The target was a bacterial ferrous iron transporter FeoA-like domain-containing protein.

Target sequence: MNLDEAKKGQLIKVTRIKDDLTRMQAIRLGIAEGSVVTCREIVPAGPVVVARNKQEIAIGRSLARTISVEPY

Starting nanobody, numbered sequentially rather than by an antibody scheme: QVQLQESGGGLVQAGGSLRLSCTTSGRTSSISDVSWFRQAPGEEREFVGAIRWSGGTTYYADSVKGRFTISRDNAKNTFYLQMNSLKTEDTAVYYCAAFARVGSDEYSLKIYWGQGTQVTVSS

All structures and outcomes here were computed rather than measured, so every statement about binding is a prediction.

## Mutant 1

Mutating the nanobody's Tyr59 to Leu in CDR2, with Tyr107 to His and Ile111 to Val in CDR3, gave a poorer predicted binder. Leu59 kept target Pro44 but lost Ala45. His107 gained a hydrogen bond to target Ser62, while losing contact with Gln25 and the backbone hydrogen bond with Gly60. Val111 lay against target Glu56 instead of Val49 and Ala58. Any of these losses could have mattered, and the starting design remained the incumbent.

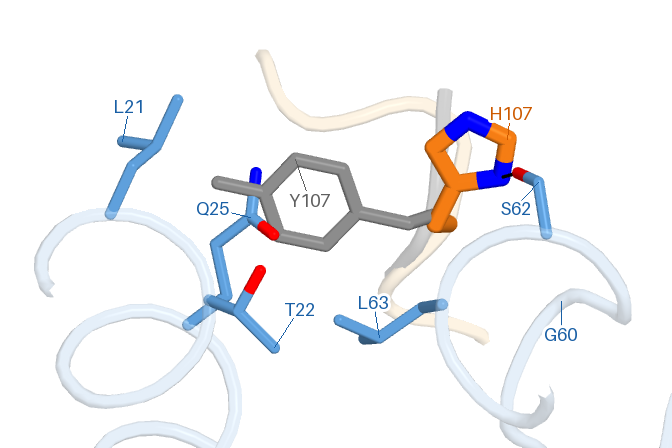
Tyr107 to His near target Gln25, Gly60, Ser62 and Leu63, with the old side chain gray, the new one orange and target residues blue. Each close-up shows one of several predicted models, with close polar atoms joined by dashes; a bond that most other predictions lack is treated as absent in the text.

## Mutant 2

Tyr107 to His with Ser108 to Leu, both in CDR3, made a better predicted binder. This time His107 bonded to target Ser62 while preserving the backbone bond with Gly60. Where serine had only grazed the target, Leu108 settled against the helical residues Gln25 and Leu29, and binder Val102 also reached Leu29. A larger nonpolar side chain plausibly covered this helix better, though neither mutation was isolated. Both were carried forward.

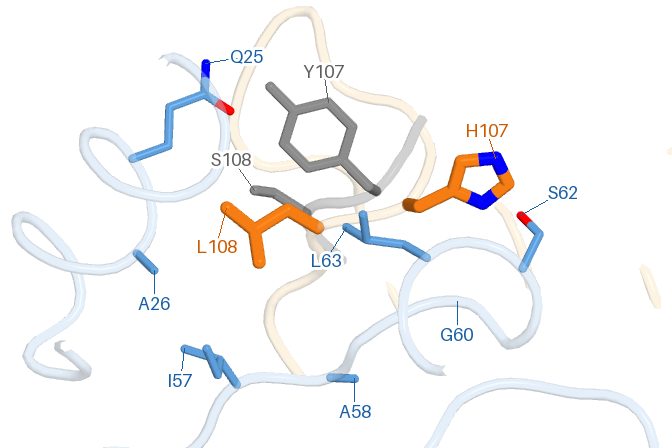
Tyr107 to His and Ser108 to Leu among target Gln25, Ala58, Gly60, Ser62 and Leu63.

## Mutant 3

Ser35 to Gly in CDR1, Tyr59 to Phe and Ser104 to Phe in CDR3 produced a poorer predicted binder than the incumbent. Gly35 gave up a faint contact with target Val43, which binder Phe99 also lost. Phe59 met target Ala45 as tyrosine had, and Phe104 only brushed Gln25. The set seemed to loosen packing around Val43 without adding any in return.

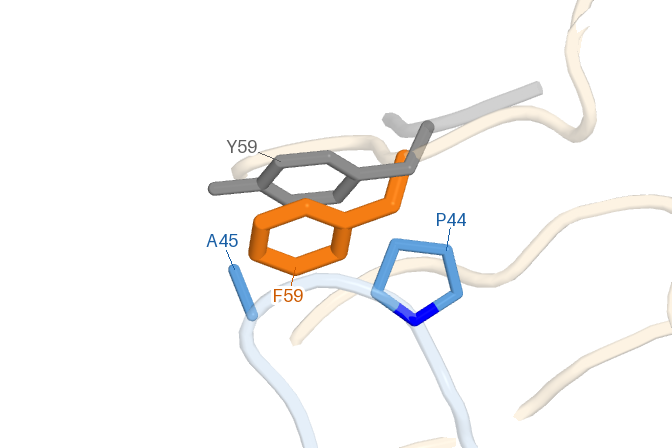
Tyr59 to Phe beside target Pro44 and Ala45.

## Mutant 4

With Trp53 to Leu and Tyr59 to Leu in CDR2, the nanobody was a better predicted binder and became the incumbent. Residue 59 shifted from target Ala45 to Pro44, whose nonpolar ring suits leucine. Residue 53 had no consistent contact in either form. Elsewhere, framework Trp113 gained target Glu41 and binder Ile111 lost Ala58. These small exchanges did not clearly explain the improvement.

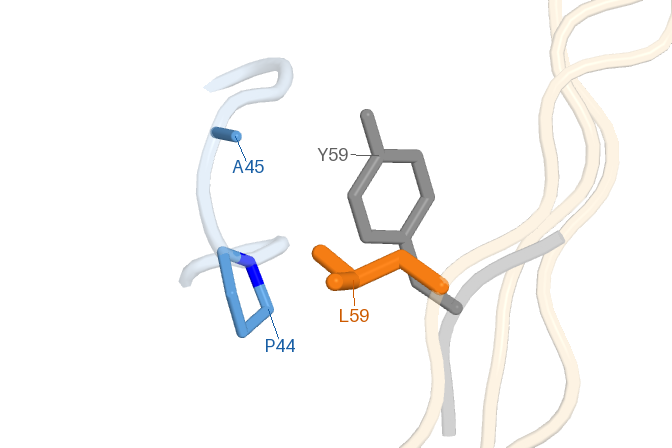
Tyr59 to Leu beside target Pro44 and Ala45.

## Mutant 5

Leu59 to Trp, Phe99 to Asp in CDR3 and Leu108 to Ser yielded a far poorer predicted binder, which could not be placed reliably on the target. In the incumbent, Phe99 covered target Val43, Pro47, Val49 and Ala58, while Leu108 touched Gln25, Leu29 and Leu63. Putting a charge at the first site and a small polar group at the second probably removed important hydrophobic packing.

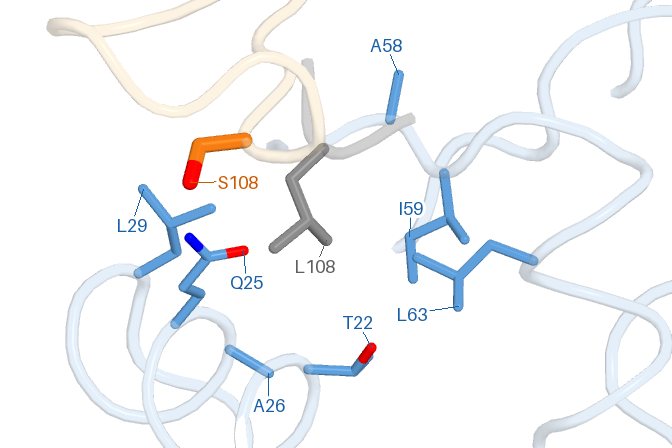
Leu108 to Ser near target Gln25, Leu29 and Leu63, with the mutant laid onto the earlier design's pose.

## Mutant 6

Combining Leu59 to Tyr with Phe99 to Arg gave a much poorer predicted binder, again with an uncertain binding geometry. Tyr59 had been compatible with a defined interface earlier, so suspicion fell on Arg99. Taken with mutant 5, this suggested that the target's hydrophobic strand surface accepted neither charge in place of the aromatic ring.

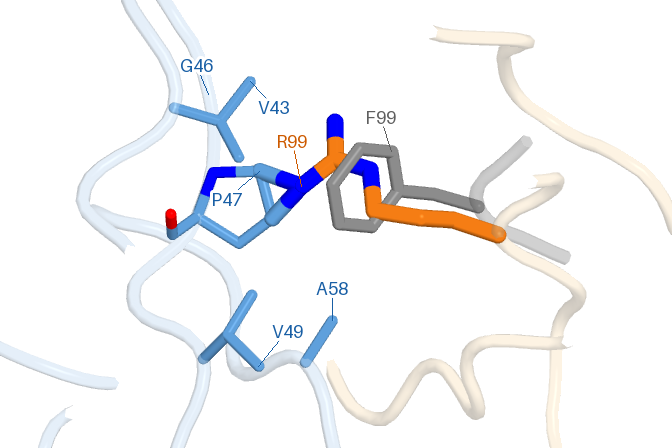
Phe99 to Arg by target Val43, Pro47, Val49 and Ala58.

## Mutant 7

Asp33 to Ile in CDR1, together with Asp105 to Asn and Ile111 to Val in CDR3, made a far better predicted binder. Ile33 rested on target Pro47, which aspartate had scarcely reached. Asn105 turned a glancing contact with target Gln25 into a hydrogen bond. Val111 kept target Val49 and exchanged Glu56 for Ala58, a better match for a nonpolar side chain.

Removing carboxylates and extending the hydrophobic contact could both have helped, but the credit could not be divided. All three mutations entered the incumbent.

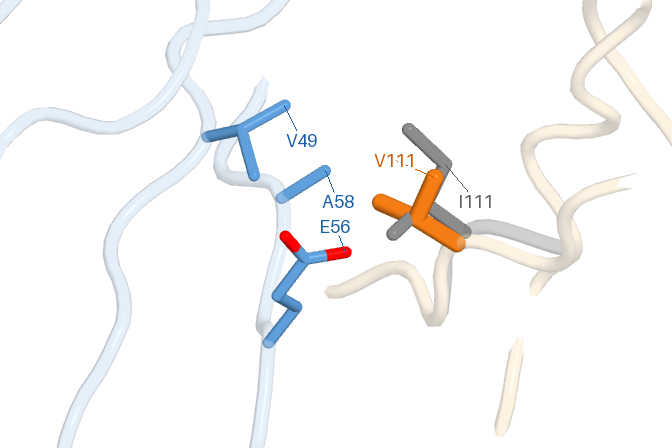
Ile111 to Val against target Val49, Glu56 and Ala58.

## Mutant 8

The mutant carrying Phe99 to Met, Asn105 to Arg and His107 to Gln was a poorer predicted binder. Arg105 formed a salt bridge with target Asp19 and a hydrogen bond to Thr22. Gln107 kept histidine's contacts and added a bond to the backbone of target Leu63. Met99, however, held only Ala58, losing Val43, Pro47 and Val49. The new polar contacts apparently did not repay the lost aromatic coverage.

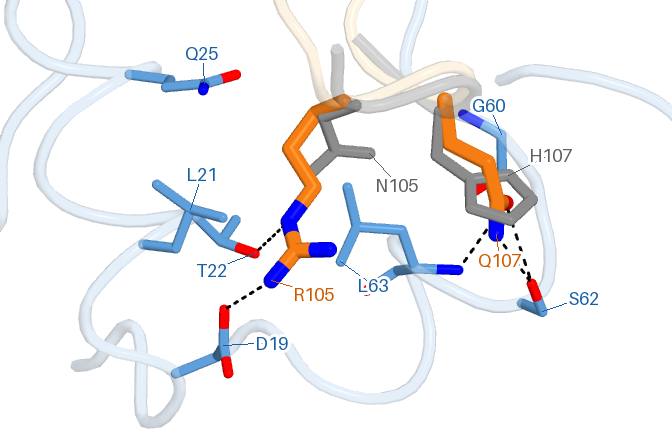
His107 to Gln and Asn105 to Arg near target Asp19, Thr22, Gln25, Ser62 and Leu63.

## Mutant 9

Ser104 to His, His107 to Leu and Val111 to Tyr resulted in a far poorer predicted binder. His104 lost serine's hydrogen bond to target Gln25. Leu107 retained the backbone bond with target Gly60 but had no polar side chain for Ser62. Tyr111 touched target Val49 and Glu56 while giving up Ala58. Lost hydrogen bonds and extra bulk at 111 were both plausible causes.

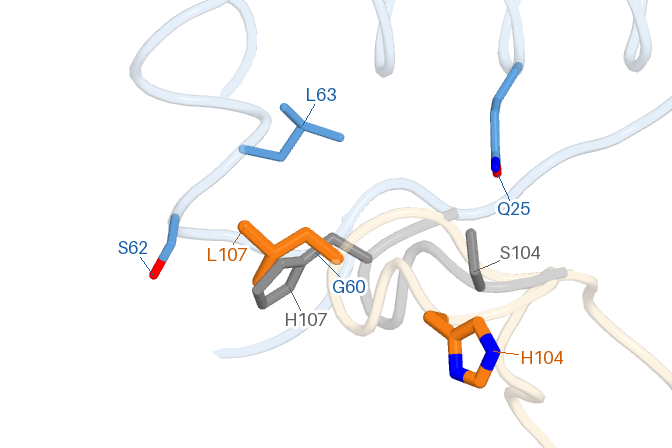
His107 to Leu and Ser104 to His near target Gln25, Gly60, Ser62 and Leu63.

## Mutant 10

Changing Val102 to Ile and His107 to Tyr in CDR3 left a poorer predicted binder. Ile102 met target Leu29 just as valine had. Tyr107 leaned on target Ser62 without hydrogen bonding to it, and binder Ser104 lost its bond to Gln25. The longer tyrosine may have put its polar group in the wrong place for Ser62.

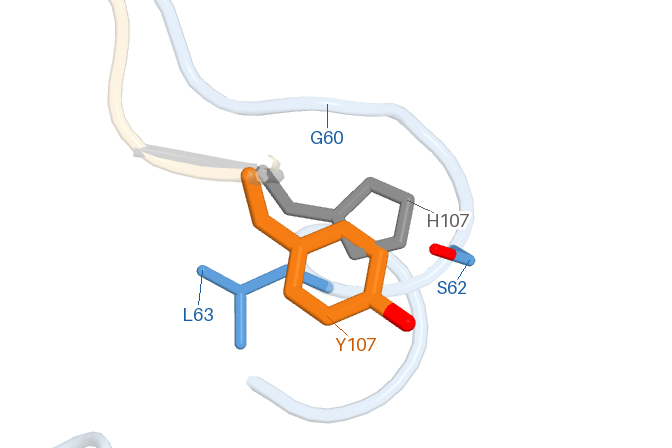
His107 to Tyr beside target Gly60, Ser62 and Leu63.

## Mutant 11

Leu59 to Trp, His107 to Ile and Lys110 to His in CDR3 gave a poorer predicted binder. Trp59 reached target Val43 and bonded to the Pro44 backbone, but binder Arg52 lost its bond to Ala45. Ile107 could not bond to target Ser62, and binder Ser104 and Asn105 both lost their bonds to Gln25. Lys110 had been only marginally in contact, so the missing hydrogen bonds seemed the likelier cost.

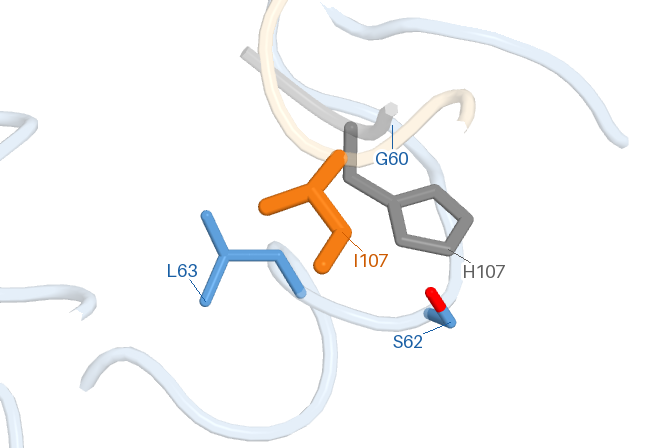
His107 to Ile beside target Gly60, Ser62 and Leu63.

## Mutant 12

Leu108 to Ser and Leu109 to Tyr, adjacent in CDR3, made a much poorer predicted binder. Tyr109 preserved leucine's contacts with target Pro47 and Ala58, including the backbone bond to Ala58. Ser108 kept target Leu29 but lost Gln25 and Leu63, and binder Val102, Ser104 and Asn105 also lost their helix contacts. Leu108 may therefore have supported the surrounding loop as well.

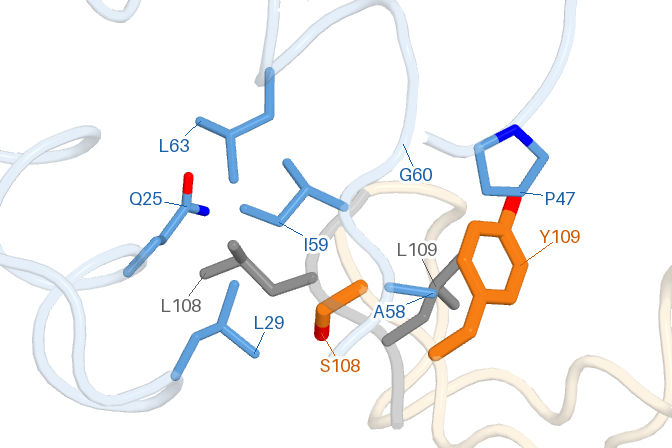
Leu108 to Ser and Leu109 to Tyr among target Gln25, Leu29, Pro47, Ala58 and Leu63.

## Mutant 13

After Ile33 to Leu and Asn105 to Asp, the nanobody was a poorer predicted binder. Leu33 only skimmed target Pro47, suggesting that side-chain branching mattered as well as hydrophobicity. Asp105 hydrogen bonded to target Thr22 instead of Gln25 and restored a charge that may be costly to desolvate. The two effects could not be separated.

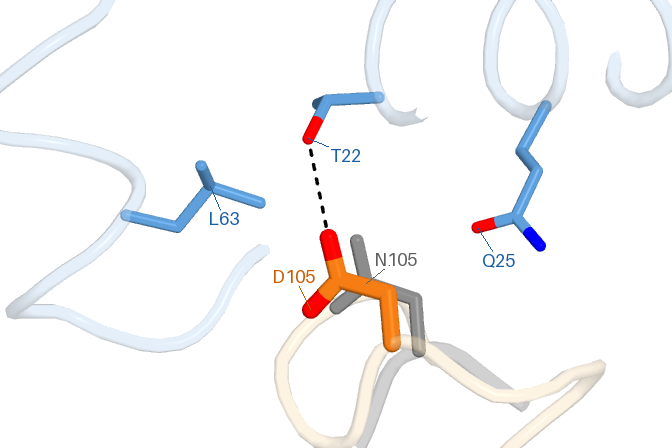
Asn105 to Asp near target Thr22, Gln25 and Leu63.

## Mutant 14

Val102 to Thr, Asn105 to Asp and His107 to Tyr together produced a far poorer predicted binder. Thr102 still touched target Leu29, but Asp105 lost the hydrogen bond to Gln25 and Tyr107 the one to Ser62. Binder Ser104 also lost its Gln25 bond, and Leu108 its Leu29 contact. CDR3 appeared to fit less well along both target helices.

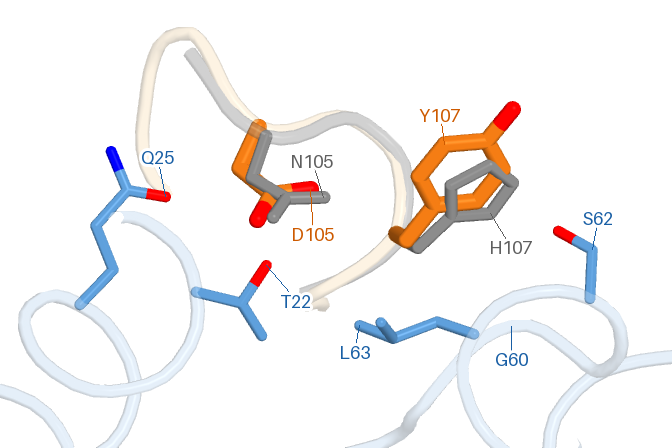
His107 to Tyr and Asn105 to Asp near target Thr22, Gln25, Gly60, Ser62 and Leu63.

## Mutant 15

Pairing His107 to Tyr with Leu108 to His yielded a far poorer predicted binder. Tyr107 gained contact with target Gln25 but lacked the Ser62 bond. His108 retained only target Leu29, while binder Val102 lost Leu29 and Ser104 its bond to Gln25. A flat, polar ring seemed a poor substitute for leucine, despite its similar size.

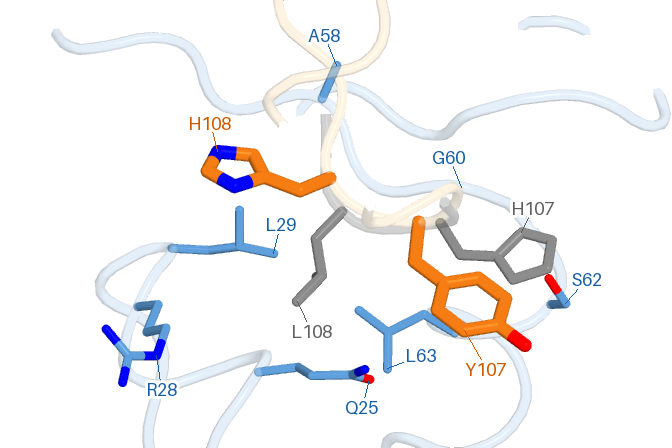
His107 to Tyr and Leu108 to His among target Gln25, Leu29, Ser62 and Leu63.

## Mutant 16

The His107 to Tyr and Leu108 to Ser mutant was a much poorer predicted binder. These reversions to the starting residues removed the hydrogen bond to target Ser62 and residue 108's contacts with Gln25 and Leu63. A salt bridge gained between framework Arg45 and target Glu56 did not compensate. The pair adopted in mutant 2 evidently still mattered in this background.

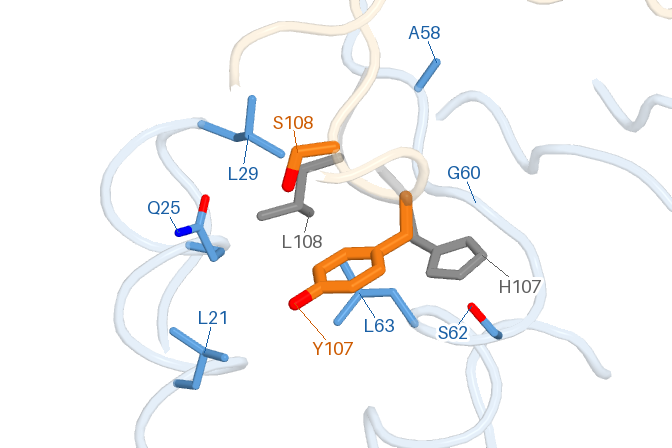
His107 to Tyr and Leu108 to Ser among target Gln25, Leu29, Gly60, Ser62 and Leu63.

## Mutant 17

His107 to Tyr with Leu109 to Tyr gave a poorer predicted binder. Tyr109 again kept target Pro47 and Ala58, whereas Tyr107 lost the Ser62 bond. Binder Ser104 lost its bond to Gln25, and Leu108 slipped off Leu29. The setback was smaller than in mutant 12, which also carried Tyr109, consistent with Ser108 having been costly there.

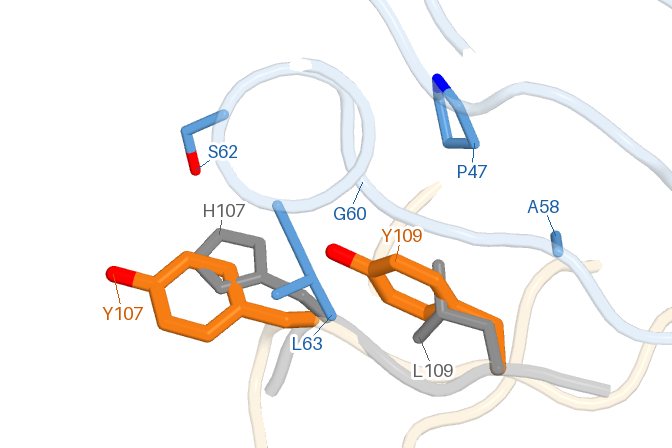
His107 to Tyr and Leu109 to Tyr near target Pro47, Ala58, Gly60, Ser62 and Leu63.

## Final design

Mutant 7 was the best design overall and a far better predicted binder than the start. It carried Asp33 to Ile, Trp53 to Leu, Tyr59 to Leu, Asp105 to Asn, Tyr107 to His, Ser108 to Leu and Ile111 to Val.

Final sequence: QVQLQESGGGLVQAGGSLRLSCTTSGRTSSISIVSWFRQAPGEEREFVGAIRLSGGTTLYADSVKGRFTISRDNAKNTFYLQMNSLKTEDTAVYYCAAFARVGSNEHLLKVYWGQGTQVTVSS

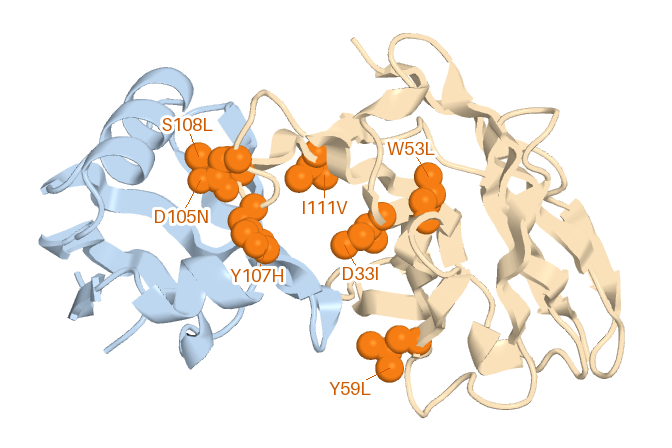
The whole final complex, with the target pale blue, the binder pale orange and side chains that differ from the start as orange spheres.

## What the target wanted

The predictions favored hydrophobic coverage of the target's strands, although mutations always came in groups and single-position preferences remained inferences. The aromatic binder residue Phe99 spanned target Val43, Pro47, Val49 and Ala58. Around it, aliphatic side chains fared best: Ile33 on target Pro47, Leu59 on Pro44, and Val111 on Val49 and Ala58. Binder Leu109 paired its backbone with Ala58, while framework Phe37, Arg45, Phe47 and Trp113 engaged the stretch from target Glu41 to Pro44.

At the helices, the predictions favored nonpolar binder residues, Leu108 against target Gln25, Leu29 and Leu63 and Val102 against Leu29, accompanied by compact hydrogen-bonding side chains. These were His107 for target Ser62, with its backbone bonded to Gly60, and Ser104 and Asn105 for Gln25.

The predictions disfavored designs with a charge at binder position 99, serine or histidine at 108, aspartate at 33 or 105, bulky rings at 104, or tyrosine or an aliphatic residue at 107. Extra salt bridges did not rescue designs that had given up the packing of Phe99 or Leu108.